# Substitutions in a minibinder against a Methanomicrobiales redox protein

The target was a redox protein from Methanomicrobiales, a regulator of disulfide bond formation, or possibly one domain of it.

Target sequence: MRGADETIPDFSDLTCTNLMIRLKMLLKKAPDGTPVVCYVRRDQKDTVETPFSRSGYEVKVHKADTNRYRVSLTKCEEEPDL

Starting binder: SADYFLKGSPKALKEMLRIARKEKDKDKAVAKIRKVLKENGFGGLSDDAIQEIAEMLYDLLRNDPDIIAMVEN

Modelled complex:
Amino acid sequence: MRGADETIPDFSDLTCTNLMIRLKMLLKKAPDGTPVVCYVRRDQKDTVETPFSRSGYEVKVHKADTNRYRVSLTKCEEEPDL
Amino acid sequence: SADYFLKGSPKALKEMLRIARKEKDKDKAVAKIRKVLKENGFGGLSDDAIQEIAEMLYDLLRNDPDIIAMVEN
Repeated sequence: MRGADETIPDFSDLTCTNLMIRLKMLLKKAPDGTPVVCYVRRDQKDTVETPFSRSGYEVKVHKADTNRYRVSLTKCEEEPDL
Repeated sequence: SADYFLKGSPKALKEMLRIARKEKDKDKAVAKIRKVLKENGFGGLSDDAIQEIAEMLYDLLRNDPDIIAMVEN
């Protein structure tokens, strides 16, 4: 049921630049505290995790299958930088 | 859908960055970005959806240092 109810977008075919743009657009529109979830390739995983972790997002990453990782990004209530 | 276009068009992203930097009037910049989007495969989206995407791209391309750096590379 999980994939069928709310199809988690698979961004594994995006460039890292377009992936970052897409995620920032989704996070802009997401209600506070609502995670943005997607699938990415292994080589995209670190490109997403490090910048968002430094920017104060909660980042969760779980291996989904051989070539894909499920990434969850949630906006934190307080920004660490003043 | 529309995010597929963004993946496939690094020249369009660089052109939109150039527009966002040079055109100080936001409404004019967004109108030019919409034209770039339509020329690069957004023909199936409504004008309201293209406007929303163009406004978000304008904001990111002017204000987000990570996005700016990635588009320039």

All structures and binding changes described here came from computational predictions of each variant's interface, and none was measured.

## Step 1: L13I/E52M/L60F/I67M

With L13I/E52M/L60F/I67M, predicted affinity fell sharply. In the starting binder, L13 had rested against target I21, L60 against K24, and I67 against M20, I21 and K24, while E52 formed a salt bridge with K29. The variant could not be placed reliably on the target. Losing a charge pair while reshaping the hydrophobic face was perhaps too disruptive, and the starting design remained the incumbent.

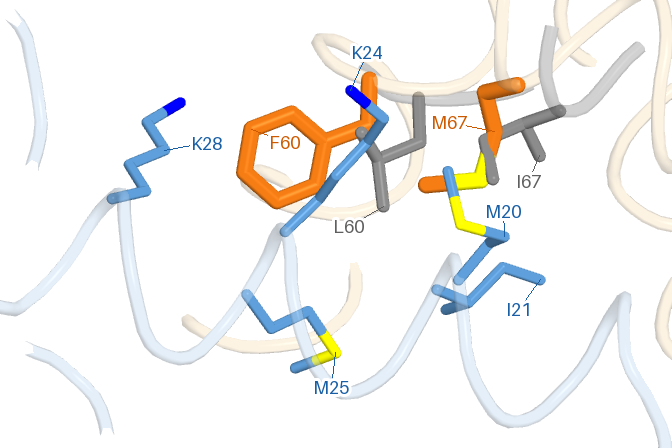
Binder substitutions I67M and L60F near target M20, I21, K24, M25 and K28, with old side chains gray, new ones orange and target residues blue. Dashes in these pictures mark polar contacts in a single prediction; some don't hold up in repeat predictions, and the text doesn't count them.

## Step 2: L6A/G8Y/M16A

Adding L6A/G8Y/M16A made modelled binding much tighter. Binder G8 had only grazed target N18, whereas Y8 lay against N18 and I21 and made a backbone hydrogen bond to N18. Position 6 gave up its own bond and packing there, position 16 made no lasting contact, and binder M56 gained contact with target K28. The aromatic ring plausibly covered more target surface, though its contribution was not isolated. This variant became the incumbent.

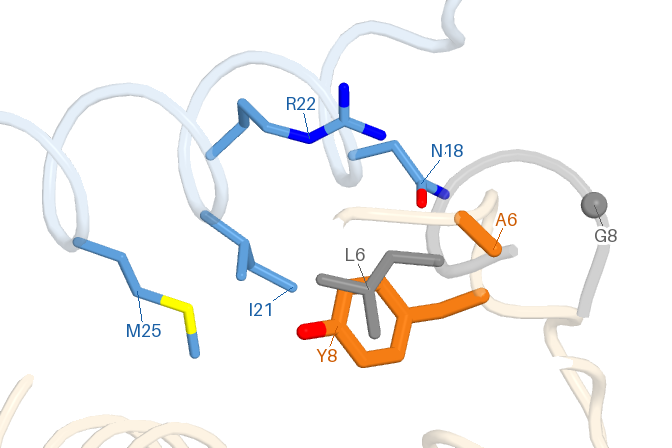
L6A and G8Y near target N18, I21, R22 and M25, with the old binder laid onto the new pose.

## Step 3: L57I/D64E

The interface after L57I/D64E was predicted to be far less stable. Binder L57, in helix 3, had touched target M25, and the loop residue D64 had formed a salt bridge with K24. Both substitutions conserved chemistry, yet no dependable pose emerged, suggesting that branching or reach mattered. The incumbent stood.

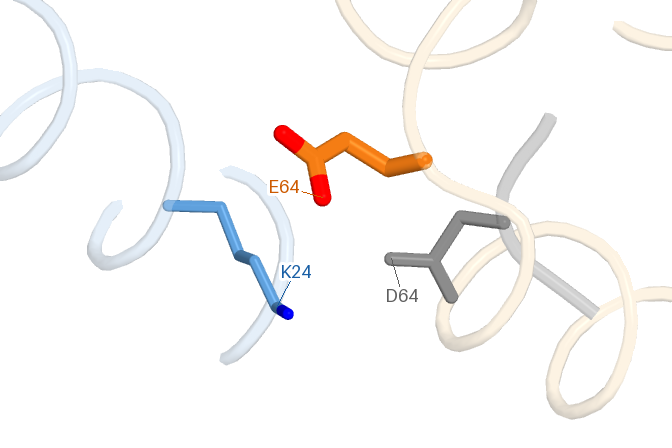
D64E beside target K24.

## Step 4: D3S/Y8L/A49M/M56V

D3S/Y8L/A49M/M56V weakened the computed interaction. Binder L8 kept the backbone bond to target N18 but lost the tyrosine's packing against N18 and I21. The shorter V56 reached target M25 and K28 but no longer K29, and binder L60 lost contact with M25. Neither S3 nor M49 engaged the target. Reduced coverage probably explained the decline, and the variant was dropped.

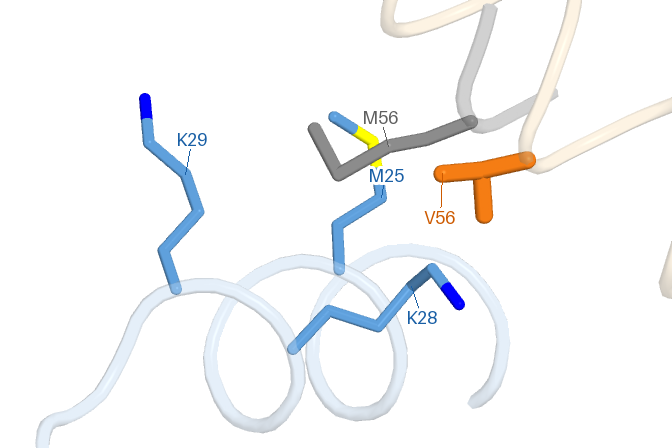
M56V beside target M25, K28 and K29.

## Step 5: E52T/L57I/L60E/D66H

In silico, E52T/L57I/L60E/D66H greatly lowered affinity and left the pose uncertain. Binder E52 had paired with target K29, L57 had touched M25, and D66 had no steady partner in the incumbent. L60 had nestled among target I21, K24 and M25, where a carboxylate would probably be costly to bury despite the nearby lysine. Nothing was carried forward.

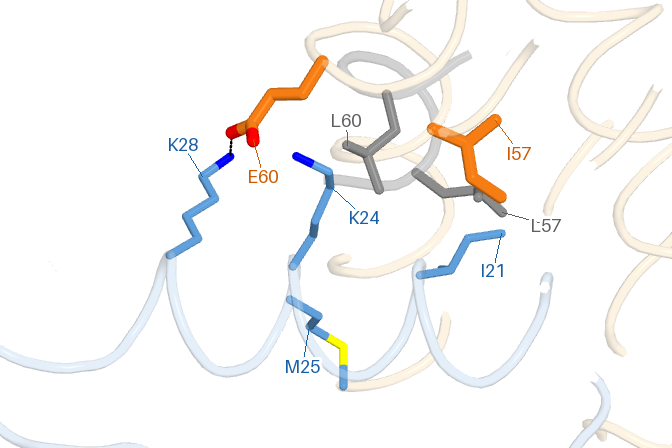
L60E and L57I near target I21, K24, M25 and K28.

## Step 6: I53A/I67K/V71L

The I53A/I67K/V71L variant was predicted to bind far worse and was discarded. Binder I53 and V71 had merely brushed target M25 and T17, respectively, but I67 in helix 4 had fitted against M20, I21 and K24. A positive charge on that largely nonpolar patch may explain why no convincing complex formed.

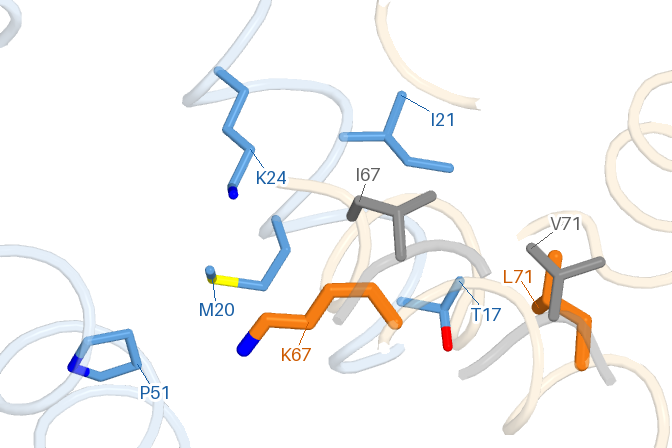
I67K and V71L laid onto the earlier pose, near target T17, M20, I21, K24 and P51.

## Step 7: F5V/E52Q/I67R

With F5V/E52Q/I67R, expected affinity dropped steeply, and the binder's placement became unreliable. Binder F5 had lain against target R22 and made a backbone bond to it. Neutral Q52 could not preserve the salt bridge to target K29, and R67 again brought positive charge toward K24. Any of these might have contributed, and the incumbent was retained.

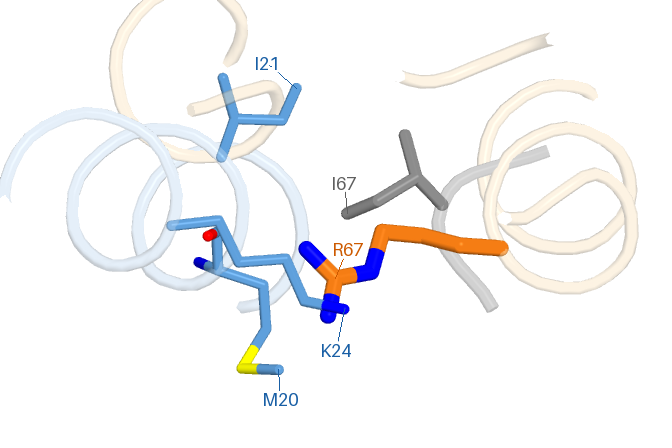
I67R laid onto the earlier pose, near target M20, I21 and K24.

## Step 8: A2P/I50L

Adding A2P/I50L tightened predicted binding. Neither binder position held a steady target contact before or after, so direct contacts did not explain the gain. Proline might have restrained the N-terminal loop, or leucine might have suited helix 3 better. Both entered the incumbent.

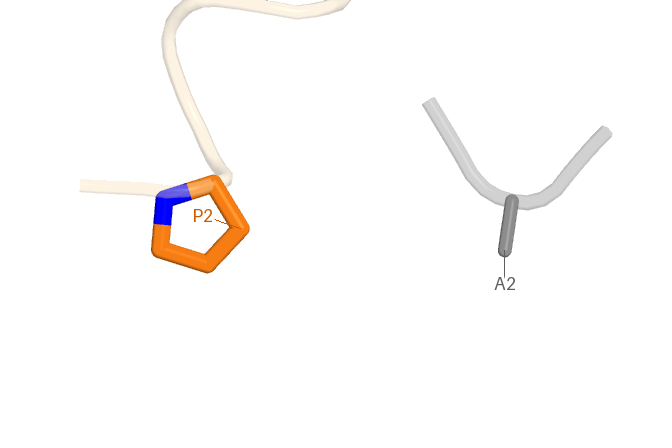
A2P, with the old binder laid onto the new pose and no target residue close enough to draw.

## Step 9: K7V/Y8W/I67D

The modelled interface after K7V/Y8W/I67D was much less stable, with no trustworthy pose. Binder K7 had formed a salt bridge with target D13 and touched L14. Valine removed that charge, tryptophan enlarged the ring beside target N18 and I21, and aspartate introduced a charge by M20 and I21. Their effects could not be separated, and none was kept.

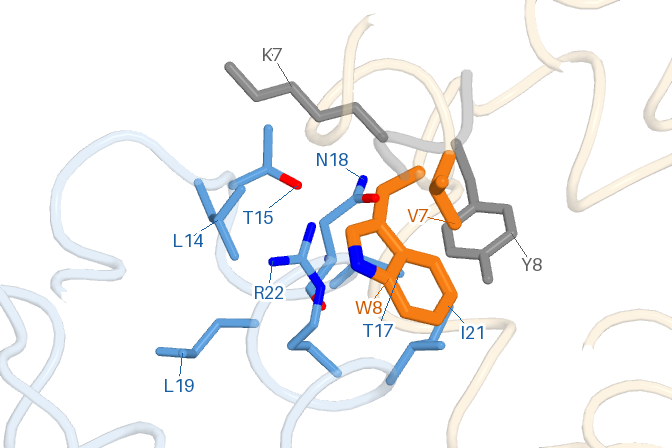
Y8W and K7V laid onto the earlier pose, near target L14, N18, I21 and R22.

## Step 10: A6V/Y8L/E52K/D59I

A6V/Y8L/E52K/D59I weakened the predicted interaction and was set aside. Binder V6 lacked the backbone bond that A6 had made to target R22, and L8 again kept its bond to N18 without the ring's packing. Replacing binder E52 and D59 removed salt bridges to target K29 and K28, consistent with those lysines favoring acidic partners.

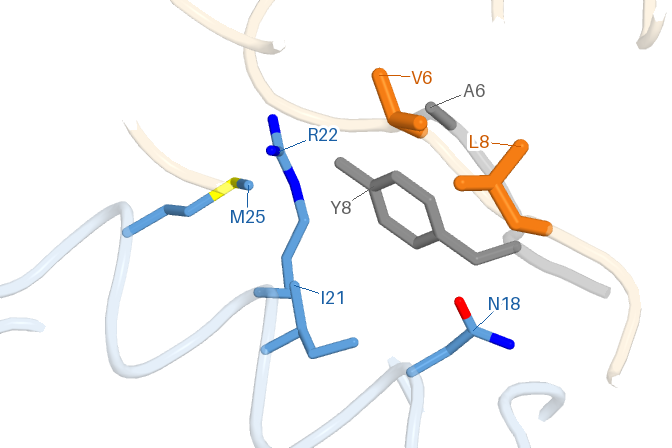
Y8L and A6V near target N18, I21, R22 and M25.

## Step 11: K7Q/I67L

In silico, K7Q/I67L left affinity about unchanged. Binder Q7 exchanged the salt bridge for hydrogen bonds to the backbone of target D13 and T15, while touching L14 and N18. Binder L67 retained only target I21, and D66 lost a salt bridge it had by then formed with K24. Gains may have offset losses, and the incumbent stayed.

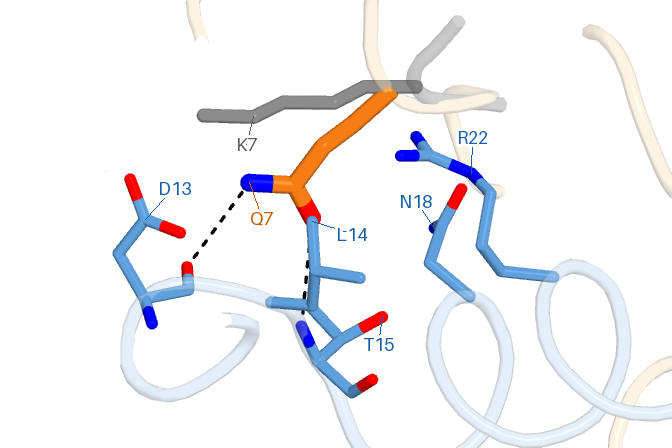
K7Q near target D13, L14, T15, N18 and R22.

## Step 12: Y8D/M56V

The Y8D/M56V variant bound far worse in the prediction, found no settled pose and was rejected. Binder Y8 had covered target N18 and I21, and M56 had spanned M25 and K29. Since V56 had accompanied a milder decline in step 4, aspartate beside nonpolar I21 was plausibly the greater liability.

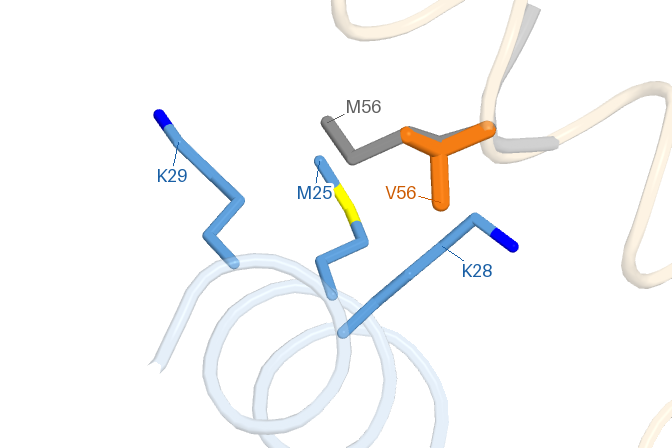
M56V near target M25, K28 and K29.

## Step 13: Y4I/D59Q/L60E

With Y4I/D59Q/L60E, computed affinity fell heavily and the pose became doubtful. Binder Y4 by now lay against target M25, L26 and K29, with a hydrogen bond to K29 and a backbone bond to R22. Isoleucine offered neither ring nor hydroxyl, Q59 lacked the charge to pair with target K28, and E60 again put an acid in a hydrophobic seat. The incumbent held.

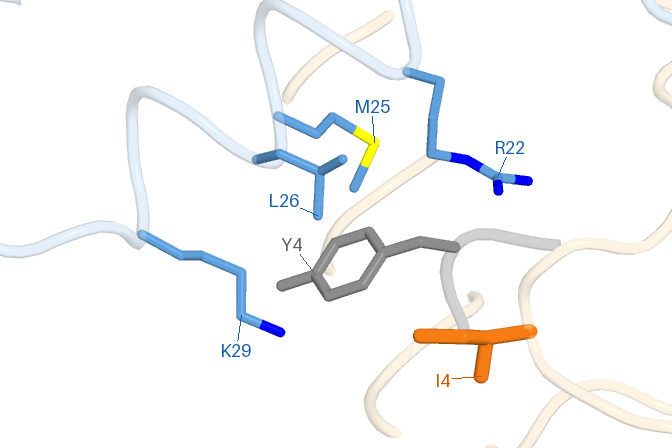
Y4I near target R22, M25, L26 and K29.

## Step 14: Y8Q/L60W

Adding Y8Q/L60W made predicted binding much weaker, with no clear binding mode. Glutamine removed the binder's ring from target N18 and I21. Tryptophan, like phenylalanine earlier, may have been too bulky for the space L60 occupied against target I21, K24 and M25. Neither was adopted.

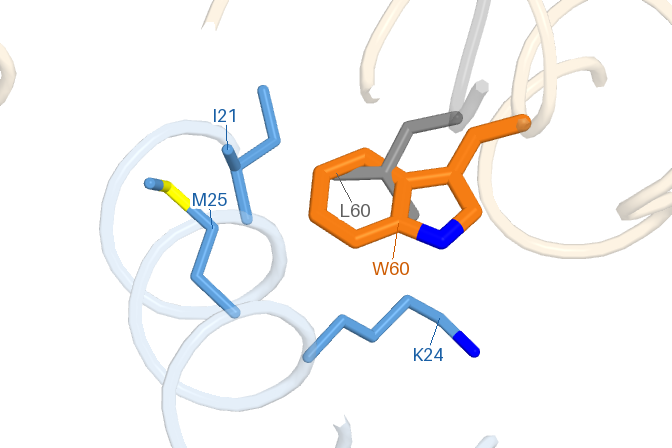
L60W near target I21, K24 and M25.

## Step 15: Y4K/L13M/D64I

The interface after Y4K/L13M/D64I was computed to be far less stable, and the variant was abandoned without a credible pose. Binder K4 would bring positive charge toward target R22 and K29, while I64 could not form a salt bridge with K24. M13 also reshaped helix 1's contact with target I21. Poorer charge matching was a plausible cause.

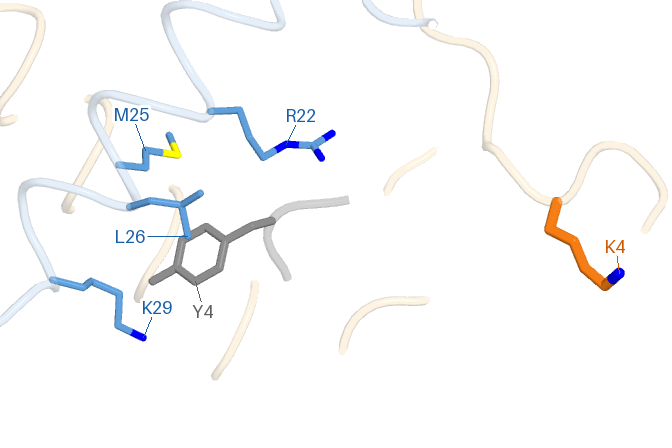
Y4K laid onto the earlier pose, near target R22, M25, L26 and K29.

## Step 16: L13F/L60K/I67V

L13F/L60K/I67V severely weakened the modelled interaction and left its geometry unresolved. All three original binder residues had touched target I21. Enlarging one, charging another and shortening the third probably disturbed their shared fit, and the incumbent remained.

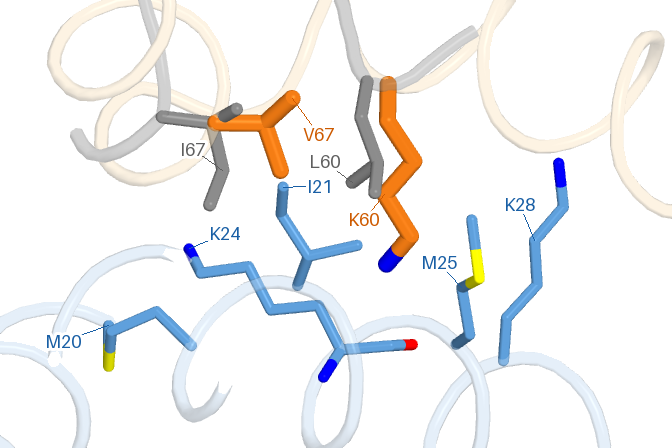
I67V and L60K laid onto the earlier pose, near target M20, I21, K24, M25 and K28.

## Step 17: F5P/E39D/F42L/E72Q

In silico, F5P/E39D/F42L/E72Q raised affinity. Binder P5 only skimmed target R22, losing the backbone bond made by F5, and the other positions had no lasting target contact before or after. The contacts left the gain unexplained, although proline may have stiffened the loop. This variant became the incumbent.

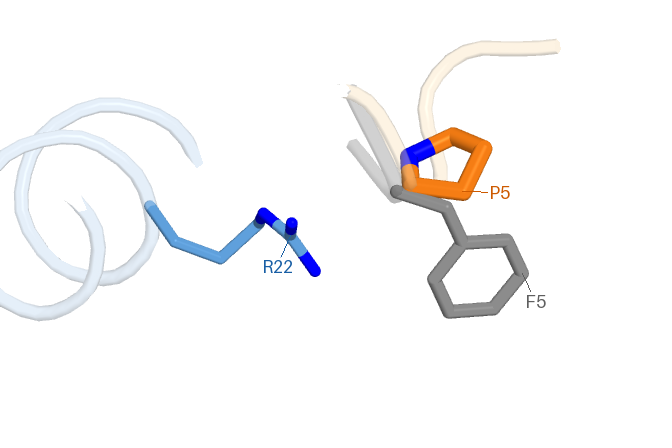
F5P beside target R22.

## The final design and what the target wants

The best design combined the substitutions of steps 2, 8 and 17. Its interface was confidently modelled, and it was predicted to bind far better than the start.

Final binder: SPDYPAKYSPKALKEALRIARKEKDKDKAVAKIRKVLKDNGLGGLSDDALQEIAEMLYDLLRNDPDIIAMVQN

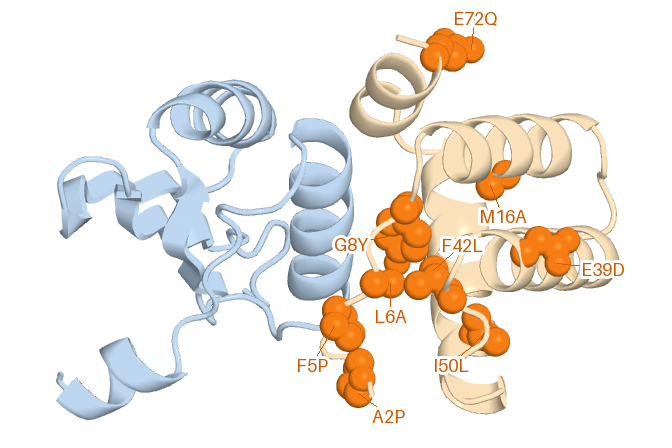
The final complex, with the target pale blue, the binder pale orange and side chains differing from the start as orange spheres.

The predictions favored a hydrophobic face of binder L13, M56, L57, L60, I67 and M70, laid along the target helix around M20, I21 and M25. Around it they favored acidic partners for the target's lysines: E52 for K29, D59 for K28, and D64 and D66 for K24.

In the binder's N-terminal loop, they favored Y8 against target N18 and I21, and Y4 hydrogen-bonded to R22 and K29, with small A6 also bonding to R22. Position 7 accepted lysine or, alongside I67L, glutamine near target D13. Prolines at positions 2 and 5 accompanied predicted gains.

The changes to avoid, on these predictions, were charges at positions 60 and 67, aromatic bulk at 60, replacement of either loop tyrosine, and removal of the acids at 52, 59 and 64. Because every step combined substitutions, each preference remained an inference about the individual position.